The target was a colicin immunity protein from Bacteroidota.

Target sequence: MKSNIEIVELLKSILEKGYPSREKLIKDFQDEVWNDDSIQDEVLNEILSELAYDLDFYEPNKEWRKEDQSYYGDDRLEEVIKKAIRKLQEQSLQ

Starting minibinder sequence: SIRRAARKLRYRLRTAGVLREALAEREANGRSIERVRERLADAEERIEEDFEELMELIEEEAQ

Predicted structure:
Amino acid sequence: MKSNIEIVELLKSILEKGYPSREKLIKDFQDEVWNDDSIQDEVLNEILSELAYDLDFYEPNKEWRKEDQSYYGDDRLEEVIKKAIRKLQEQSLQ
Amino acid sequence: SIRRAARKLRYRLRTAGVLREALAEREANGRSIERVRERLADAEERIEEDFEELMELIEEEAQ
Repeated sequence: MKSNIEIVELLKSILEKGYPSREKLIKDFQDEVWNDDSIQDEVLNEILSELAYDLDFYEPNKEWRKEDQSYYGDDRLEEVIKKAIRKLQEQSLQ
Repeated sequence: SIRRAARKLRYRLRTAGVLREALAEREANGRSIERVRERLADAEERIEEDFEELMELIEEEAQ
């Protein structure tokens, strides 16, 4: 079972500069979220699924973003990830 | 599991919904739609694949 600590460390790794490794870490995270049956906490599953969904709209190529306002770049990605980390830490406060 | 496959499909449908709204907005403003149309086609393909996965899991459970 993945712990909130392990998930937070993965998300922190995405925040580190490392193009294209940032995109690979995102893909790995999404694949785990969509394929992992080990998490039984449905609130946690929804938090992770919402994040995995939102990460589909990360597009580091500025020219490709100009054609579709739904997509975002590195600044918004960092906000999205930091918000997800806060939410996971709040979920684990007991 | 059926629950996870259903959750995945639900979010894939949301992706397509966002792209359909983006397509409609760009058409209404006379802007290029080629990138959004391509992304929407990809999203629709993922929906078809994930729907088939879900139905296969349901059929396996029914046996």

All structures and outcomes described here were predicted by computation, and none was checked by experiment.

The binder edit E34→P increased predicted affinity over the starting design. E34, in helix 2, had made no steady target contact, whereas proline rested against target E67. Binder T15 gained a hydrogen bond to target D56, although binder R12 and R39 lost salt bridges to target D56 and D68, respectively. Proline may have helped by stiffening the start of the helix and removing a negative charge near an acidic patch. This mutant became the best design so far.

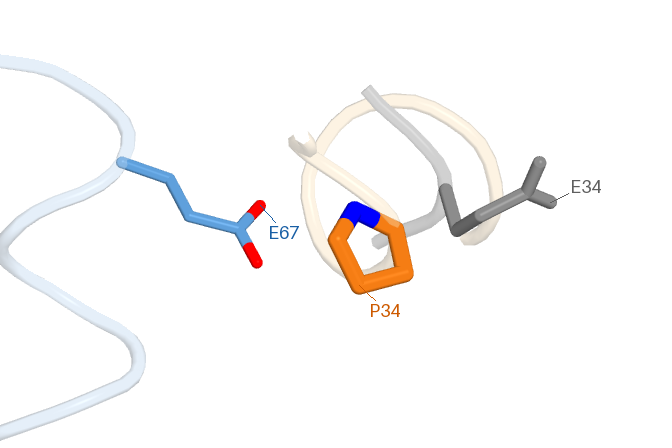
E34→P beside target E67, with the old binder laid onto the new pose, the old side chain in gray, the new one in orange and target residues in blue. Each close-up shows one of several predicted models, with close polar atoms joined by dashes; a bond that most other predictions lack is treated as absent in the text.

With V18→S, predicted binding was much weaker. In helix 1, valine had packed against target F57. Serine still touched that ring and added a hydrogen bond to target Y53, but binder T15 lost its own contact with target F57. A small polar group probably covered this aromatic patch less well than valine's methyl groups. V18 was retained.

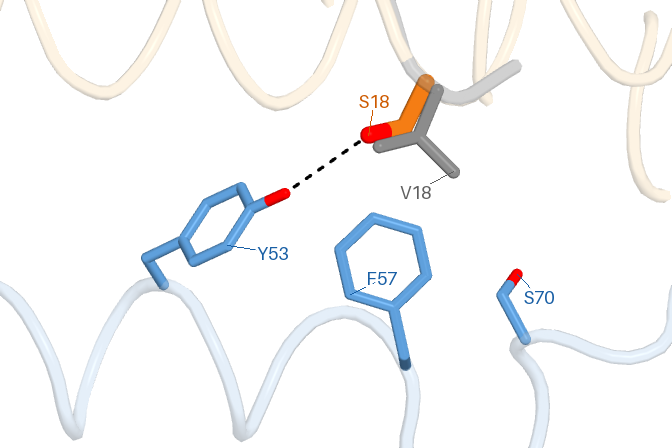
V18→S with target Y53, F57 and S70.

The calculation strongly disfavored Y11→K. The helix 1 tyrosine had lain against target W34, S49, E50 and Y53 while hydrogen bonding to target E46 and E50. The mutant could not be placed reliably, so its contacts were unknown. Despite the nearby acids, a flexible positive side chain was apparently no substitute for the ring and its hydroxyl, and the edit was dropped.

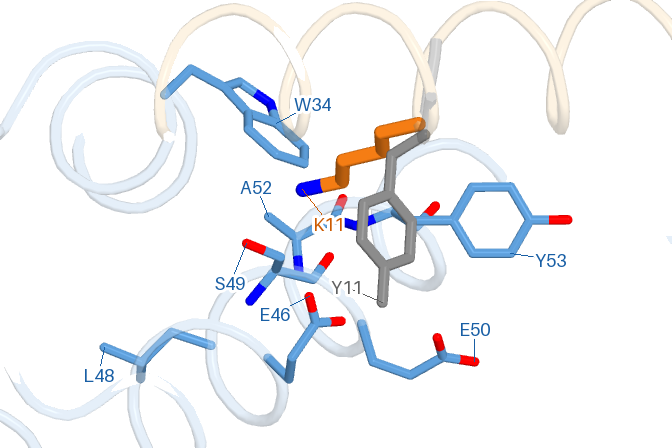
Y11→K, laid onto the earlier design's pose, with target W34, E46, L48, S49, E50, A52 and Y53.

The mutant Y11→H + P34→F underperformed in silico by a wide margin. It replaced both the well-connected tyrosine and the proline beside target E67, and no dependable binding geometry emerged. Histidine may have been too short to reproduce the tyrosine's hydrogen bonds, but the effects of the two edits could not be separated. Neither was kept.

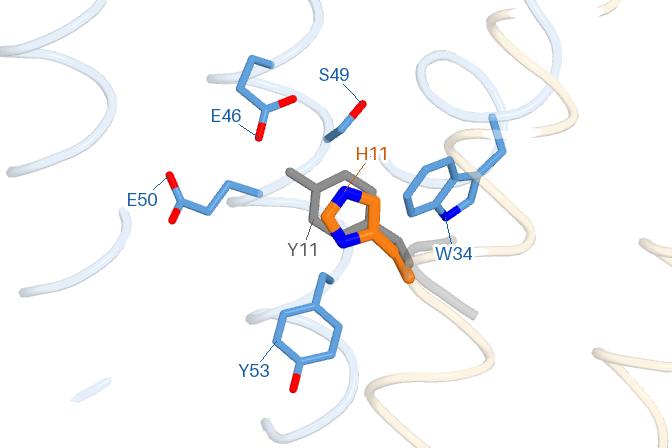
Y11→H with target W34, E46, S49, E50 and Y53.

R7→F decreased predicted affinity sharply. This helix 1 arginine had formed a salt bridge with target E42 and a hydrogen bond to target S49. Phenylalanine preserved only the packing against target N45 and S49. Binder R4 also rearranged, finding new hydrogen bonds but losing its salt bridge to target D37. Packing alone seemed insufficient at this polar site, and R7 stayed.

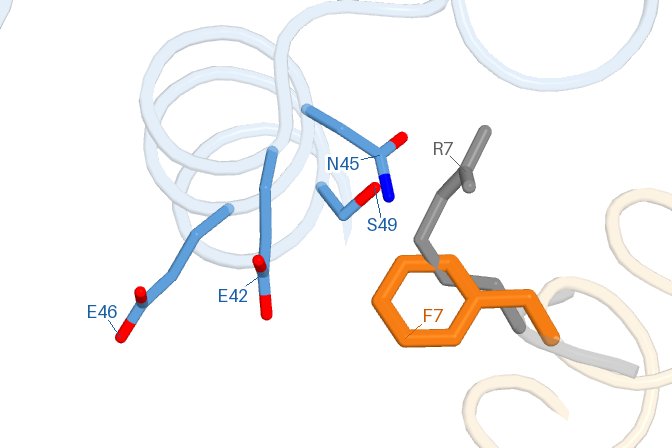
R7→F with target E42, N45, E46 and S49.

Predicted binding was improved by V36→T, in helix 2. Valine had touched target Y71 and hydrogen bonded through its backbone to target E67. Threonine kept the backbone bond and added side-chain hydrogen bonds to both residues, plausibly because it offered a hydroxyl on a similarly branched frame. Binder L19 also met target Y71, and binder R39 bonded to the backbone of target D56. The edit joined E34→P in the best design so far.

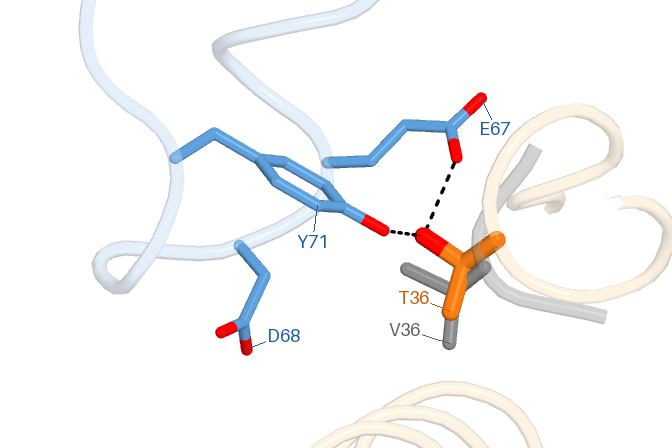
V36→T with target E67, D68 and Y71.

R7→M gave weaker predicted binding than the best design so far. Methionine only grazed target N45 and S49, without arginine's salt bridge to target E42 or its hydrogen bond to S49. Binder S1 also lost a hydrogen bond to target D37. As with phenylalanine, the missing charge and hydrogen bond donors were the likely cause, and the mutant was set aside.

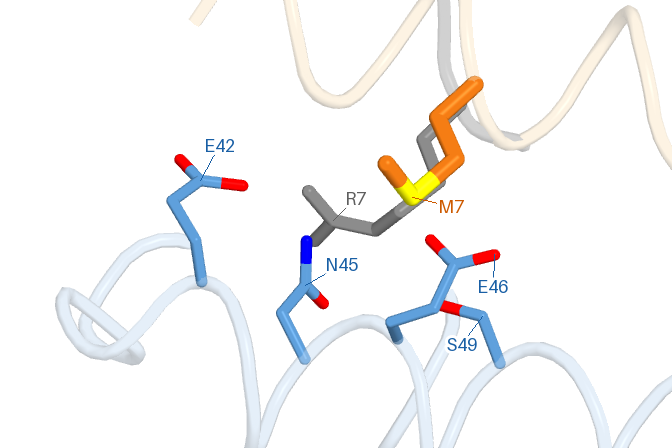
R7→M with target E42, N45, E46 and S49.

After R3→K, predicted binding was essentially unchanged. Arginine, early in helix 1, had formed a salt bridge with target E42, which lysine scarcely reached. That bridge seemed to matter little, perhaps because binder R7 already paired with the same glutamate. The design kept R3.

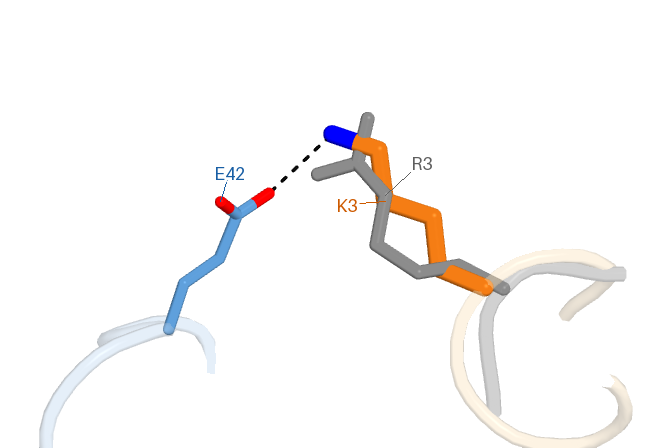
R3→K with target E42.

The mutant E25→R + I33→A outperformed the best design so far in silico. In helix 1, E25 had lacked a stable partner, whereas arginine formed a salt bridge with target D68. In the binder's loop, alanine maintained isoleucine's contact with target E67. Binder L19 and R26 gained packing against target F57 and E67, respectively. Reversing the charge beside an aspartate was a plausible benefit, though neither edit was tried alone. Both were carried forward.

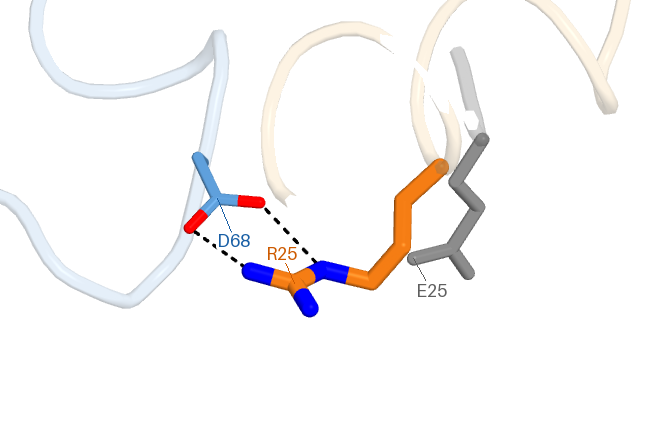
E25→R with target D68.

Predicted affinity decreased with K8→Y, in helix 1. Like lysine, tyrosine lay against target W34, and it added hydrogen bonds to target N45 and the backbone of target V33. Binder R4 gained contacts too, but binder R7 lost its packing on target N45 and its hydrogen bond to target S49, and binder S1 lost a hydrogen bond to target D37. The bulky ring may have cost its neighbors more than it contributed, and it was not adopted.

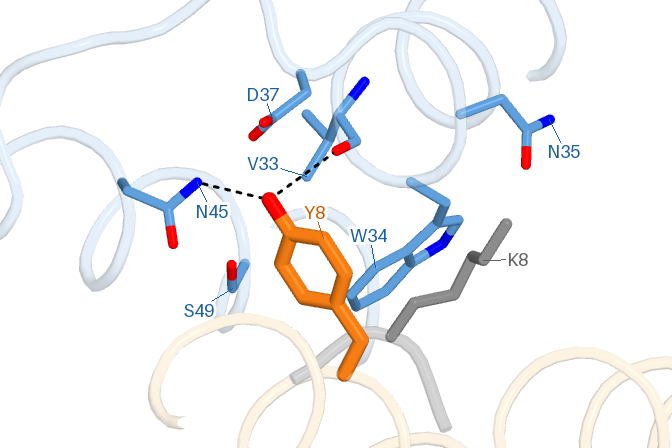
K8→Y with target V33, W34, N35, D37, N45 and S49.

R26→Y was disfavored by the calculation. Both side chains reached from helix 1 to target E67, while binder L19 lost contact with target F57 in the mutant. The contacts explained little, though removing a positive charge near a glutamate may have contributed. R26 remained.

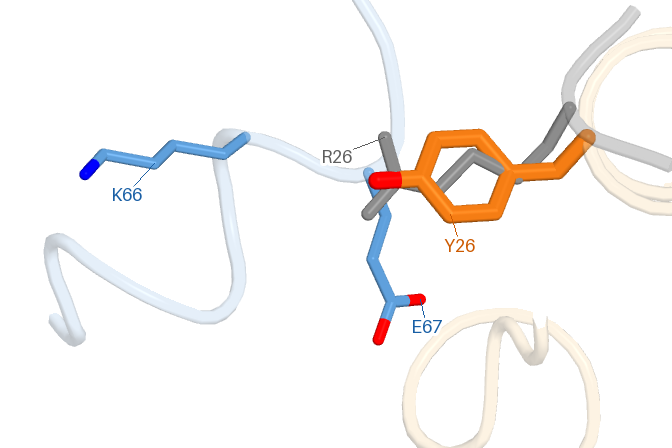
R26→Y with target K66 and E67.

For V18→L + A33→T, predicted binding was greatly reduced. Leucine only brushed target Y53 and F57, where valine had packed against the latter, and threonine loosened the loop's contact with target E67. Binder T15 lost its hydrogen bond to target D56 and its packing on target D56 and F57. The longer leucine may have held this stretch of helix away from the target, but either edit could have been responsible. Both were discarded.

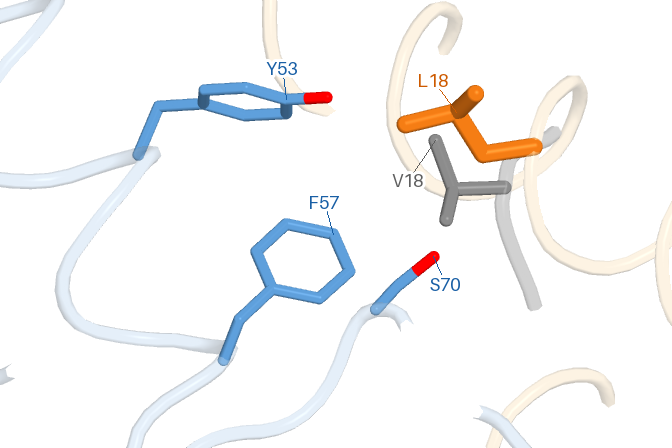
V18→L with target Y53, F57 and S70.

Y11→N + R12→Y led to a large decrease in predicted affinity. Asparagine retained only the contact with target W34, giving up the rest of Y11's packing and its hydrogen bonds to target E46 and E50. Next to it, Y12 touched target W34 as arginine had, and binder R46 came close to the like charge of target K27. The loss of the Y11 network was the likeliest explanation, although it was not isolated. Neither edit was retained.

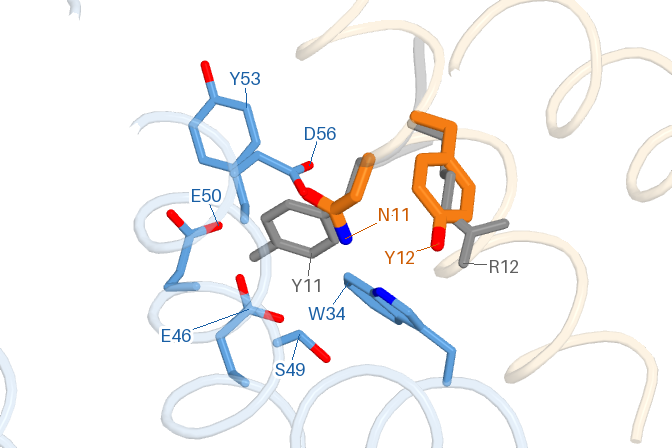
Y11→N + R12→Y with target W34, E46, S49, E50, Y53 and D56.

The helix 2 mutant P34→D + R39→Q underperformed in silico. R39 had formed a salt bridge with target E59, bonded to the backbones of target D56 and Y58, and leaned on target Y71. The shorter, neutral glutamine managed only a hydrogen bond to Y71. D34 made a backbone hydrogen bond to target E67, which proline had by then touched only lightly, but binder A33 lost its contact there. Both edits made the binder more negative against an acidic surface, a probable penalty, and both were dropped.

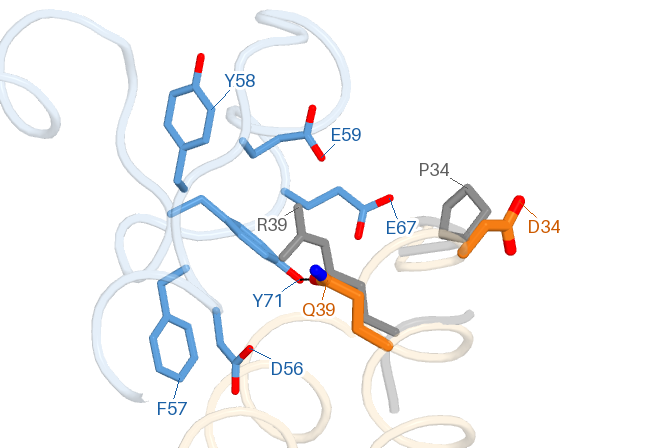
P34→D + R39→Q with target D56, F57, Y58, E59, E67 and Y71.

Predicted binding was far weaker for S1→Y + Y11→N. At the binder's N terminus, tyrosine replaced serine's hydrogen bonds to target D37 with packing alone. N11 again reached only target W34, while binder R7 lost its hydrogen bond to target S49 and binder R12 lost contact with target W34. The resemblance to the other position 11 mutants implicated Y11→N, leaving the cost of S1→Y uncertain. The best design so far was left as it was.

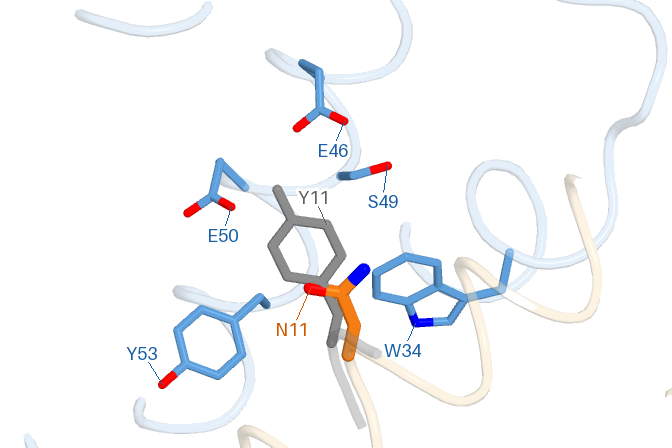
Y11→N with target W34, E46, S49, E50 and Y53.

V18→I + R25→V, both in helix 1, reduced predicted binding. Isoleucine sat against target F57 as valine had, but V25 made no lasting contact in place of the salt bridge to target D68. That lost bridge was the simpler explanation, though a cost from isoleucine could not be excluded. Neither edit was carried forward.

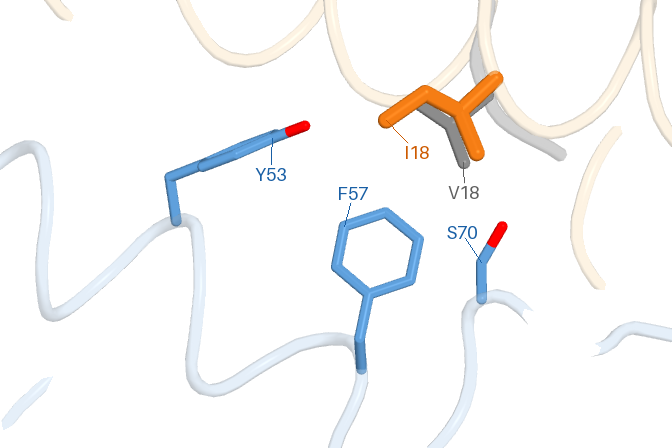
V18→I with target Y53, F57 and S70.

The best design overall carried E25→R + I33→A + E34→P + V36→T. Its predicted binding was much stronger than that of the starting design, and its interface was modelled with confidence.

Final sequence: SIRRAARKLRYRLRTAGVLREALARREANGRSAPRTRERLADAEERIEEDFEELMELIEEEAQ

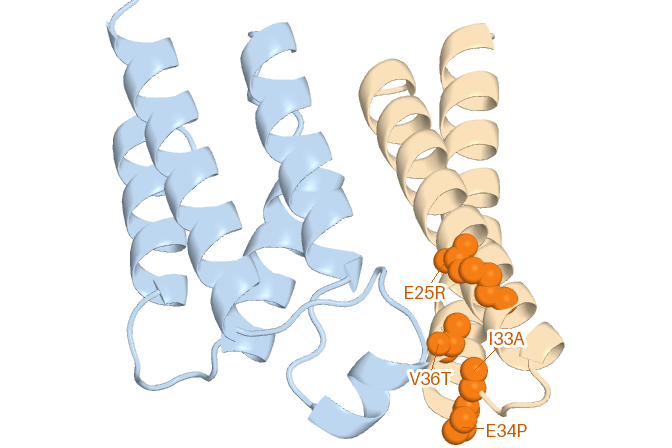
The final complex, with the target in pale blue, the binder in pale orange and the side chains changed by E25→R + I33→A + E34→P + V36→T as orange spheres.

Against this target, the predictions favored a binder that covered the aromatic residues and met the surrounding acids with arginines and hydroxyls. At the center, they favored tyrosine at binder position 11, packed against target W34 and Y53 and hydrogen bonded to target E46 and E50. Binder T15, V18 and L19 covered target F57, with the compact valine preferred at position 18. Binder R4, R7, R14 and R25 paired with target D37, E42, E50 and D68, respectively, and binder R35 and R39 with target E59. Near target E67, the calculation favored binder P34 and a hydrogen-bonding T36, and accommodated a small A33.

The binder edits to avoid, according to the predictions, were replacing Y11, putting a nonpolar residue at position 7, serine at 18, or tyrosine at 8 or 26. Larger side chains at 18, tyrosine at 1 or 12, and the loss of R25 or R39 were also disfavored, but only as parts of double mutants. Added hydrogen bonds were favored where the surrounding contacts survived, and disfavored where neighboring residues lost theirs.